# Designing an antibody Fv against an Enterococcus PqqD family protein

The target is a PqqD family protein from Enterococcus: MLAINNKTTYDIRKNSIIISNGQDGFKLDDLVSITLFKEIVGKKKCSKKELISLTLSRFNLDEKQLSTVEQEVSNFISQLVAVNILEVI

The starting Fv has a heavy chain (HC) and a light chain (LC), each numbered sequentially: VH: QVQLQQSGAELVRPGTSVKMSCKAAGYLALYSSIGWIKQRPGHGLEWIGDIIPGNGDINYNEKFKVKATLTADTSSVTAYMQLSSLTSEDSAIYYCTRRGLIPVYYWGQGTLVTVSA VL: DIVMTQSPSSLAMSVGQKVTLSCKSSQSKYDKDFIFKDLAWYQQKPGQSPKMLVYFASNLVSGVPDRFIGSGSGTDFTLTISSVQAEDLADYFCQQKVGSVRTFGAGTKLELK

Co-folded model of the target and the binder:
């Protein structure tokens, strides 16, 4: 399960999300990454499977795209965990 | 794995046009910014513009707005760049880039364009 | 228009030495995105495409060795290689993005003695 880290703050804008982990700032301005981050915020905790399923359904991608979507969502999660924006709970 | 595959090198005459391609891996790239970068010895890297293939949104560097035309084909997830009215100043390597879900870019292998009389 | 100034233009080093590369943006702090992040460092080896090492000024791309250290904020940014290795022979570029506009520095050529 994934959640926003307790020290993370964010500012959701029209075409981007500005995020801070208390030390450094980050920006998401890609439609898919914004959609994923908003889902985690809204649900408070999400699984990787839920994020992959959301990506497939929201962007009309079929099962042939599953391995590509899984790879990109996994990279999104691992990079944001590495910088303490997301945490594994 | 190869995320972006660019078309092969081009040897072309001054005054003509050239069109190069950048094929992305997977349909998720339809929602990503595909950018184009010019690299010429002594002139560094120059951003030409970008396109989001799925909706056709385009941004151009004003310097290249007349020289370059960006298009895309959604079914093949391929971005294209056409350079017009070629001169020796257009001889360069042209890279395409794709923005990932974090602002980390994938780069194609580059397309060498040589403009020779 | 933004100008990215890199220094030095070239540098020759021995294996094991510490290297510090500089990148300065001509833009003052009118874009808050610049303050936090949209500064990247790239490595380009001869005959290869650029490879991103650092994003958001200080974050290491997965798989990049931890001897690469990005730092800085505002208009002044550095890339440090704590102990240069032979495979680090390359050109290094910074890139800033403001809005949709991507601007690259002229690069630093790192050579081994």
């Amino acid at each position: 399960m994934l959640a926003i880290n307790n020290k993370t703050t964010y500012d959701i804008r029209k075409n981007s999300i500005i995020i801070s982990n208390g030390q450094d700032g980050f920006k998401l301005d890609d439609l898919v990454s914004i959609t994923l981050f908003k889902e985690i915020v809204g649900k408070k905790k999400c699984s990787k499977k839920e994020l992959i399923s959301l990506t497939l359904s929201r962007f009309n991608l079929d099962e042939k795209q599953l391995s590509t979507v899984e790879q990109e969502v996994s990279n999104f999660i691992s990079q944001l965990v590495a910088v303490n924006i997301l945490e594994v709970i | 794995q190869v995320q972006l595959q660019q078309s092969g090198a081009e040897l072309v005459r001054p005054g003509t046009s050239v069109k190069m391609s950048c094929k992305a891996a997977g349909y998720l790239a339809l929602y990503s910014s595909i950018g184009w970068i010019k690299q010429r010895p002594g002139h560094g890297l120059e951003w030409i513009g970008d396109i989001i293939p799925g909706n056709g949104d385009i941004n151009y560097n004003e310097k290249f707005k007349v020289k370059a035309t960006l298009t895309a084909d959604t079914s093949s997830v391929t971005a294209y760049m056409q350079l017009s009215s070629l001169t020796s100043e257009d001889s360069a390597i042209y890279y395409c880039t794709r923005r990932g879900l974090i602002p980390v870019y994938y780069w194609g292998q580059g397309t060498l364009v040589t403009v020779s009389a | 228009d933004i100008v990215m100034t890199q220094s030095p233009s070239s540098l020759a080093m021995s294996v094991g030495q510490k290297v510090t590369l500089s990148c300065k943006s001509s833009q003052s702090k009118y874009d808050k995105d610049f303050i936090f992040k949209d500064l990247a460092w790239y490595q380009q080896k001869p005959g290869q495409s650029p490879k991103m090492l650092v994003y958001f000024a200080s974050n290491l791309v997965s798989g990049v060795p931890d001897r690469f250290i990005g730092s800085g904020s505002g208009t002044d940014f550095t890339l440090t290689i704590s102990s240069v290795q032979a495979e680090d022979l390359a050109d290094y570029f910074c890139q800033q993005k403001v809005g949709s506009v991507r601007t690259f520095g002229a690069g630093t050529k790192l050579e081994l003695k």

All structures and outcomes here are computed predictions, untested by experiment.

## Round 1: HC Leu101 to Glu

Can an acid replace this CDR-H3 leucine?

Result: The change is predicted to be very harmful. HC Leu101 rests against target Val32, Glu72 and Phe76, and its backbone hydrogen-bonds to target Ser33. Glutamate keeps no steady contact, probably because a negative charge suits neither the greasy patch nor the acid beside it.

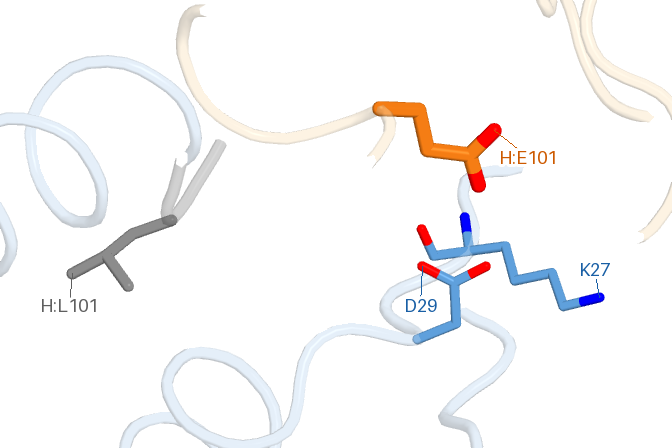
HC Leu101 to Glu near target Lys27 and Asp29, with the old binder overlaid on the new pose (old side chain gray, new orange, target blue). Each close-up shows one of several predicted models, with close polar atoms joined by dashes; some don't hold up in repeat predictions, and the text doesn't count them.

## Round 2: HC Leu101 to Ile

What about leucine's equally hydrophobic isomer?

Result: The calculation disfavors it. Isoleucine touches target Ser33 and Phe76 but loses Val32, Glu72 and the backbone hydrogen bond. It branches closer to the backbone than leucine does, so shape may matter here as well as greasiness.

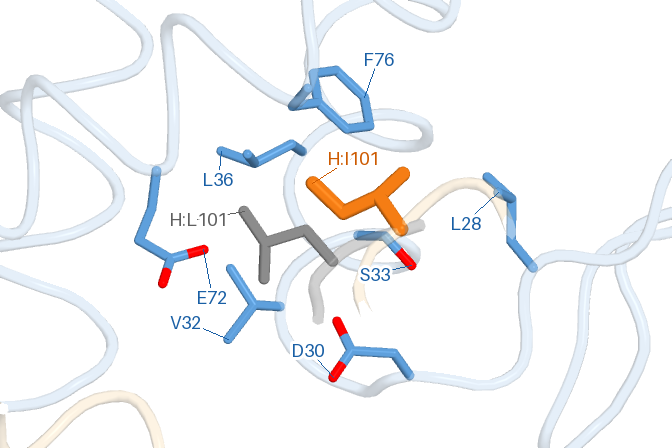
HC Leu101 to Ile among target Val32, Ser33, Glu72 and Phe76.

## Round 3: HC Leu101 to Ile, LC Lys32 to Gly and LC Phe34 to Tyr

How does isoleucine fare alongside two CDR-L1 changes?

Result: The trio is predicted to be harmful. LC Gly32 removes a positive charge near target Arg13, and LC Tyr34 finds new contacts with target Ile18 and Ser20. HC Ile101 reaches leucine's packing partners but lacks the hydrogen bond to target Ser33. It may be the liability, though the LC changes are not tested separately.

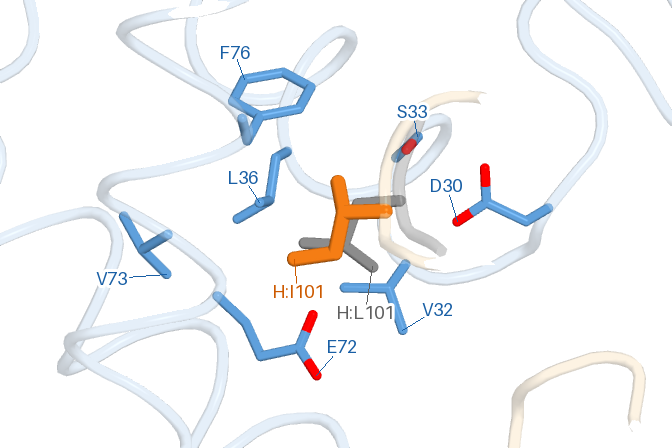
HC Leu101 to Ile beside target Val32, Ser33, Glu72 and Phe76.

## Round 4: HC Gly100 to Arg

Does a long, positive side chain suit this CDR-H3 position?

Result: Arginine is disfavored by the calculation. Glycine grazes target Asp30, and arginine only brushes Asp30 and Glu72, forming no salt bridge. HC Ile102 also loses target Leu80. The loop may need glycine's small size or flexibility.

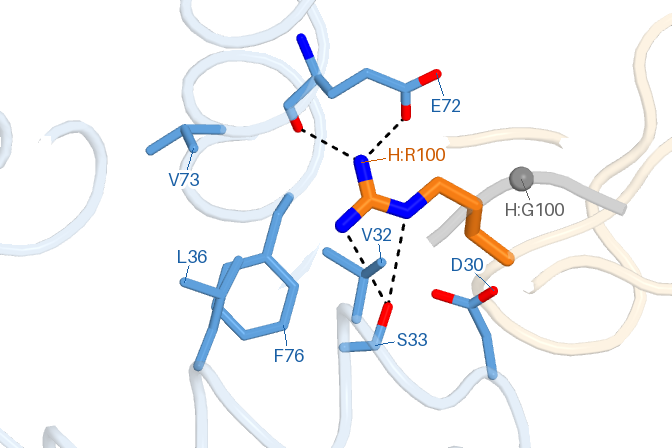
HC Gly100 to Arg near target Asp30 and Glu72.

## Round 5: HC Leu101 to Asn, HC Ile102 to Asp and HC Tyr106 to Leu

What happens when CDR-H3 becomes more polar?

Result: This set is predicted to be severely harmful, and the complex cannot be placed reliably. Beforehand, HC Leu101 and HC Ile102 cover target Val32, Phe76, Gln79 and Leu80, while HC Tyr106 skims target Glu72. Losing both aliphatic side chains is a plausible cause, but no single change can be blamed.

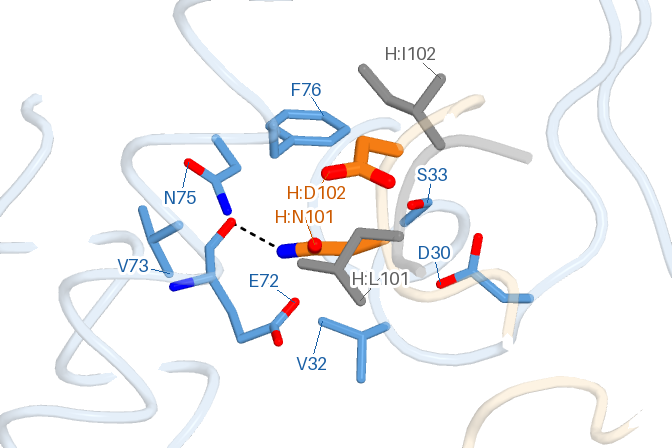
HC Leu101 to Asn and HC Ile102 to Asp, with target Val32, Glu72 and Phe76.

## Round 6: LC Lys29 to Glu

What does reversing a charge in CDR-L1 do?

Result: The reversal is predicted to be helpful and is carried forward into the best design so far. Neither side chain touches the target steadily, so direct contacts do not explain the gain. Elsewhere, HC Leu28 picks up target Thr55 and the LC Ser62 backbone bonds to target Gln79, while LC Lys97 loses its salt bridge to target Asp29.

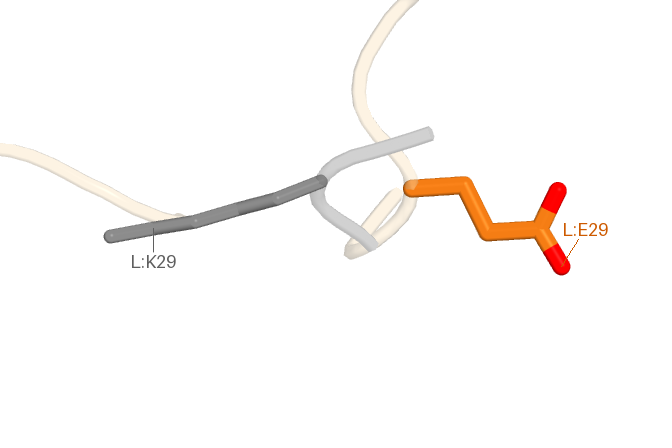
LC Lys29 to Glu, with no target residue close enough to draw.

## Round 7: HC Leu101 to Val

Will a smaller hydrophobic residue serve in CDR-H3?

Result: The calculation disfavors valine. The binder moves, and valine meets target Val32, Glu72, Asn75 and Phe76, its backbone bonding to Glu72 instead of Ser33. HC Leu28 trades target Thr55 and Val69 for Phe59. Valine shares isoleucine's early branch, which may fit this site poorly.

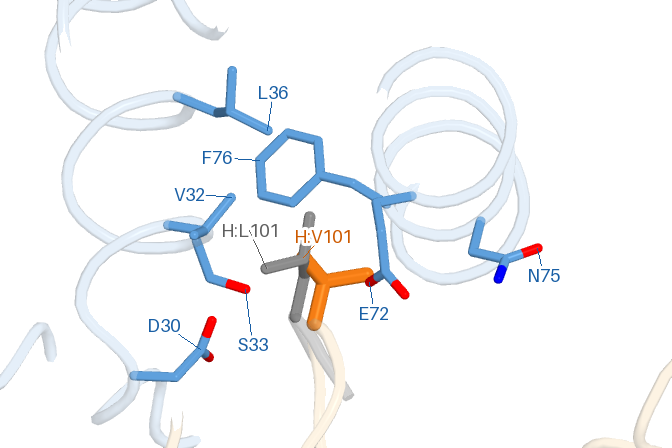
HC Leu101 to Val among target Val32, Glu72, Asn75 and Phe76.

## Round 8: HC Ile102 to Pro, LC Tyr55 to Phe and LC Asn59 to Asp

How do changes in CDR-H3, the LC framework and CDR-L2 combine?

Result: Together they are strongly disfavored by the calculation. HC Pro102 keeps target Phe76 and Gln79 but loses Leu80. LC Phe55 lacks the hydroxyl that bonds to target Gln79, and it lets go of target Phe26. LC Asp59 drops asparagine's hydrogen bond to the target Gly25 backbone. Any of these losses could contribute.

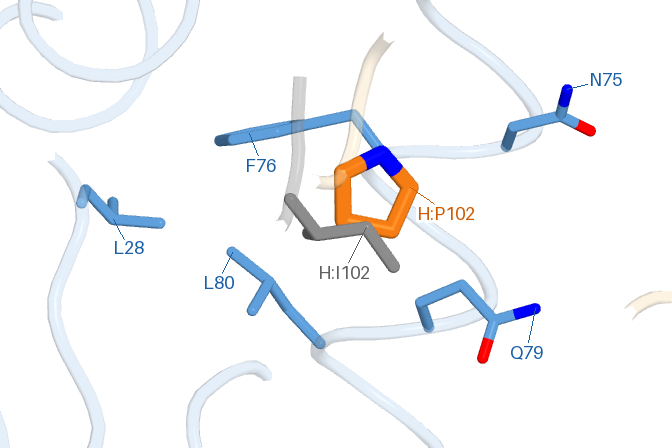
HC Ile102 to Pro beside target Phe76, Gln79 and Leu80.

## Round 9: LC Phe36 to Ile

Does this CDR-L1 position need a ring?

Result: Isoleucine is predicted to be harmless, though no improvement, and is not kept. Phenylalanine lies against target Ile18, Ser20 and Gly25, whereas isoleucine meets Gly25 and Phe26 as the binder resettles. A new backbone hydrogen bond between LC Ile35 and target Gly25 may help offset the lost packing.

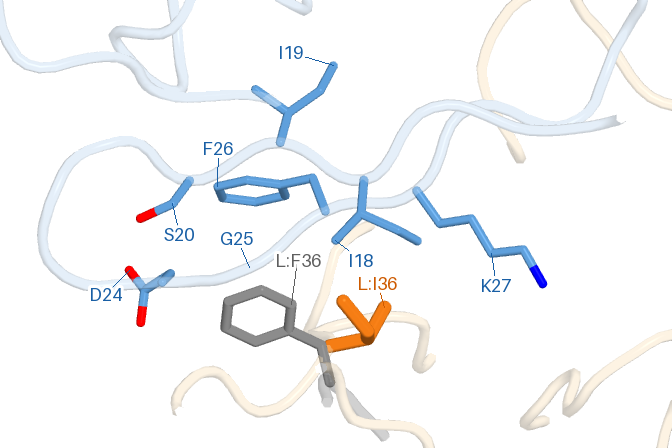
LC Phe36 to Ile near target Ile18, Ser20, Gly25 and Phe26.

## Round 10: HC Tyr27 to His, HC Ile102 to Leu and LC Leu60 to Val

What comes of conservative changes in CDR-H1, CDR-H3 and CDR-L2?

Result: The set is predicted to be neutral and is left behind. HC His27 preserves both the packing and the backbone bond to target Gln65, and LC Val60 preserves the backbone bond to target Gln79. HC Leu102 holds target Phe76 and Gln79, losing only Leu80. Bonds made by the backbone can often survive a new side chain.

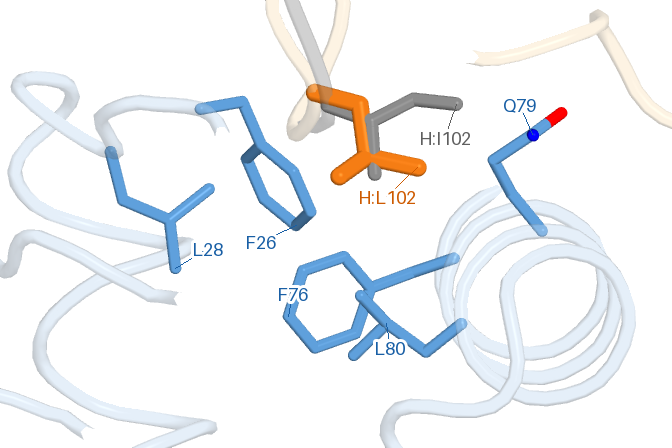
HC Ile102 to Leu beside target Phe76, Gln79 and Leu80.

## Round 11: HC Leu101 to Ile

How does this CDR-H3 change behave with LC Glu29 in place?

Result: Here it is predicted to be very harmful. Isoleucine retains all of leucine's partners, including the bond to target Ser33, so its own contacts do not explain the drop. However, HC Leu28 loses target Thr55 and Val69, and HC Tyr31 loses target Val32. Accommodating the branch may unsettle neighboring CDR-H1.

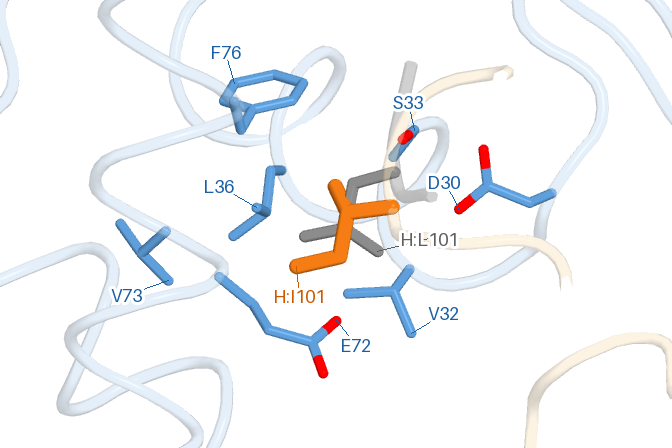
HC Leu101 to Ile with target Val32, Ser33, Glu72 and Phe76.

## Round 12: HC Leu28 to Gln

Can a polar residue of similar size stand in for this CDR-H1 leucine?

Result: The calculation strongly disfavors glutamine. Leucine nestles among target Val32, Thr55, Leu61, Val69 and Glu72, but glutamine keeps only Val32 and Glu72. HC Tyr27 takes over some of the packing and loses its bond to target Gln65. An amide probably suits this largely nonpolar hollow poorly.

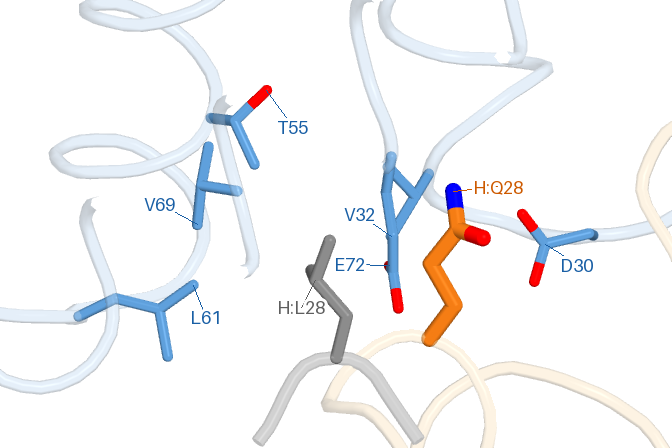
HC Leu28 to Gln among target Val32, Thr55, Leu61, Val69 and Glu72.

## Round 13: LC Lys97 to Tyr

What if an aromatic ring replaces this CDR-L3 lysine?

Result: Tyrosine is predicted to be highly harmful. Both residues only graze target Asp29, so the local contacts reveal little. Lysine forms a salt bridge there in the starting design, which suggests that its charge still matters. The contact between LC Phe56 and target Lys27 also disappears.

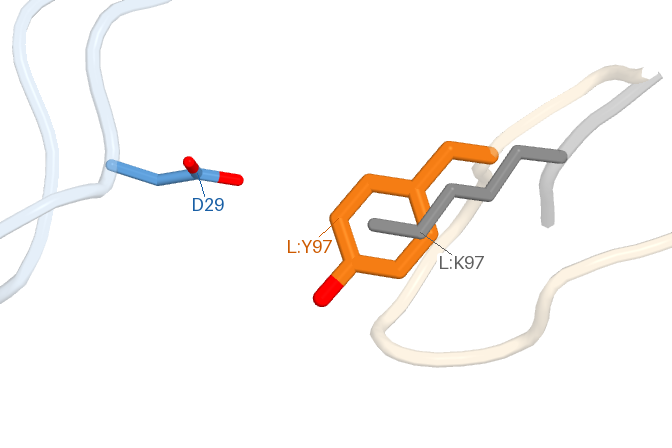
LC Lys97 to Tyr near target Asp29.

## Round 14: HC Tyr27 to Leu, HC Leu28 to Ser and HC Pro103 to Phe

What follows from less bulk in CDR-H1 and more in CDR-H3?

Result: The combination is heavily disfavored by the calculation. HC Leu27 loses the bond to target Gln65, and HC Ser28 leaves leucine's hollow empty. As the binder repositions, HC Phe103 keeps proline's contact with target Phe26 and adds Gln79 and Leu80. Round 12 makes the loss of HC Leu28 a likely contributor.

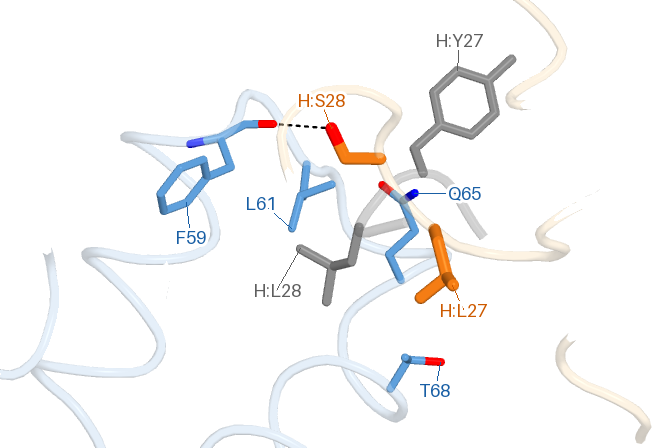
HC Leu28 to Ser and HC Tyr27 to Leu near target Phe59, Leu61, Gln65 and Thr68, with the old binder overlaid on the new pose.

## Round 15: HC Tyr106 to Asn, LC Phe56 to Gln and LC Ser62 to Leu

How does the design respond to replacing rings in CDR-H3 and CDR-L2, plus a CDR-L2 serine?

Result: These changes are predicted to be harmless overall, with no gain, and are not adopted. HC Asn106 gives up only glancing contacts. LC Gln56 loses target Phe26 but hydrogen-bonds to the target Lys27 backbone. LC Leu62 keeps the backbone bond to target Gln79 and adds packing against Ser78. Gains and losses may simply balance.

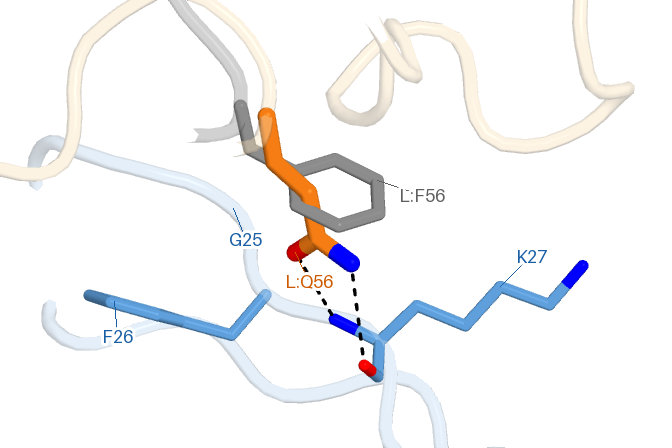
LC Phe56 to Gln beside target Phe26 and Lys27.

## Round 16: HC Gly26 to Val, HC Ile102 to Ser and LC Asp31 to Tyr

What happens with larger residues in CDR-H1 and CDR-L1 and a smaller one in CDR-H3?

Result: The calculation favors this set, and it is carried forward. HC Val26 settles against target Thr68, which glycine only skims. LC Tyr31, replacing an aspartate with no steady contact, lies across target Asp11, Arg13 and Ile18 and hydrogen-bonds to Asp11. HC Ser102 trades target Phe76, Gln79 and Leu80 for Asn75.

The binder moves, so the HC Leu101 backbone now bonds to target Glu72 and Gln79 instead of Ser33, and HC Leu28 loses target Thr55 and Val69. The credit cannot be divided among the three changes.

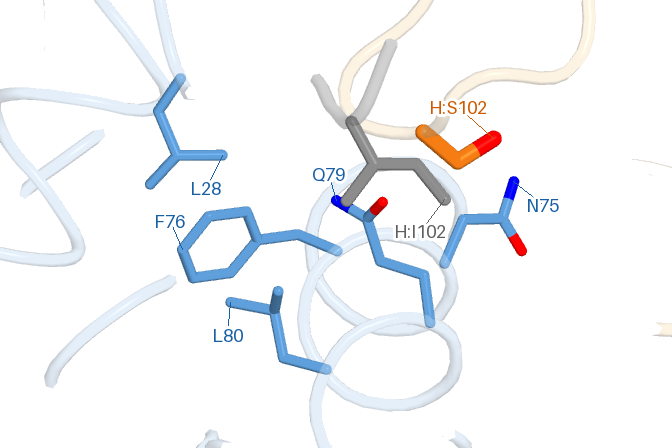
HC Ile102 to Ser near target Asn75, Phe76, Gln79 and Leu80.

## The final design

The best design overall carries LC Glu29 from round 6 and HC Val26, HC Ser102 and LC Tyr31 from round 16. Its interface is confidently modelled and predicted to be far better than the starting one.

Its sequence is: VH: QVQLQQSGAELVRPGTSVKMSCKAAVYLALYSSIGWIKQRPGHGLEWIGDIIPGNGDINYNEKFKVKATLTADTSSVTAYMQLSSLTSEDSAIYYCTRRGLSPVYYWGQGTLVTVSA VL: DIVMTQSPSSLAMSVGQKVTLSCKSSQSEYYKDFIFKDLAWYQQKPGQSPKMLVYFASNLVSGVPDRFIGSGSGTDFTLTISSVQAEDLADYFCQQKVGSVRTFGAGTKLELK

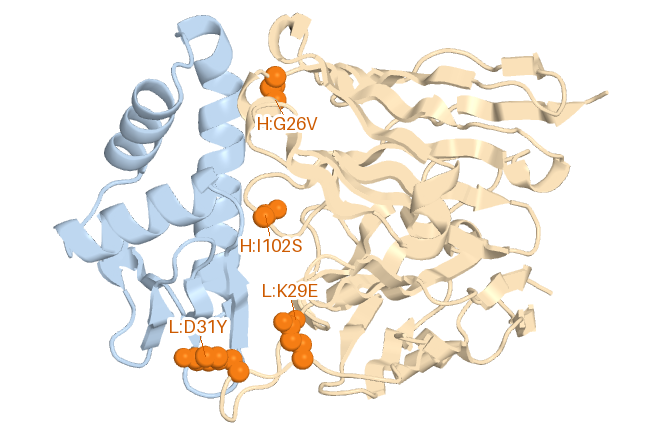
The whole final complex, target pale blue and binder pale orange, with side chains that differ from the start as orange spheres.

## What this target wants

On the target's helices, the predictions favor leucine at HC 101, against target Val32, Glu72, Val73 and Phe76, and leucine at HC 28. They disfavor polar replacements at either position, isoleucine or valine at HC 101, and arginine in place of HC Gly100. HC Tyr31 covers target Val32 and Phe59 in the final model, though it is never varied. HC 102 appears more flexible, accepting leucine or serine in combination with other changes.

Along the target's strands, the favored design lays down the rings of LC Tyr31, LC Phe34 and LC Phe36, while LC Ile35 and LC Lys37 form backbone bonds with target Gly25. Isoleucine also serves at LC 36.

The final model also pairs opposite charges: HC Arg98 with target Glu72, LC Glu29 with target Lys27, LC Lys37 with target Asp24, and LC Lys97 with target Asp29. Where these positions are varied, the predictions favor glutamate over lysine at LC 29 and, strongly, lysine over tyrosine at LC 97.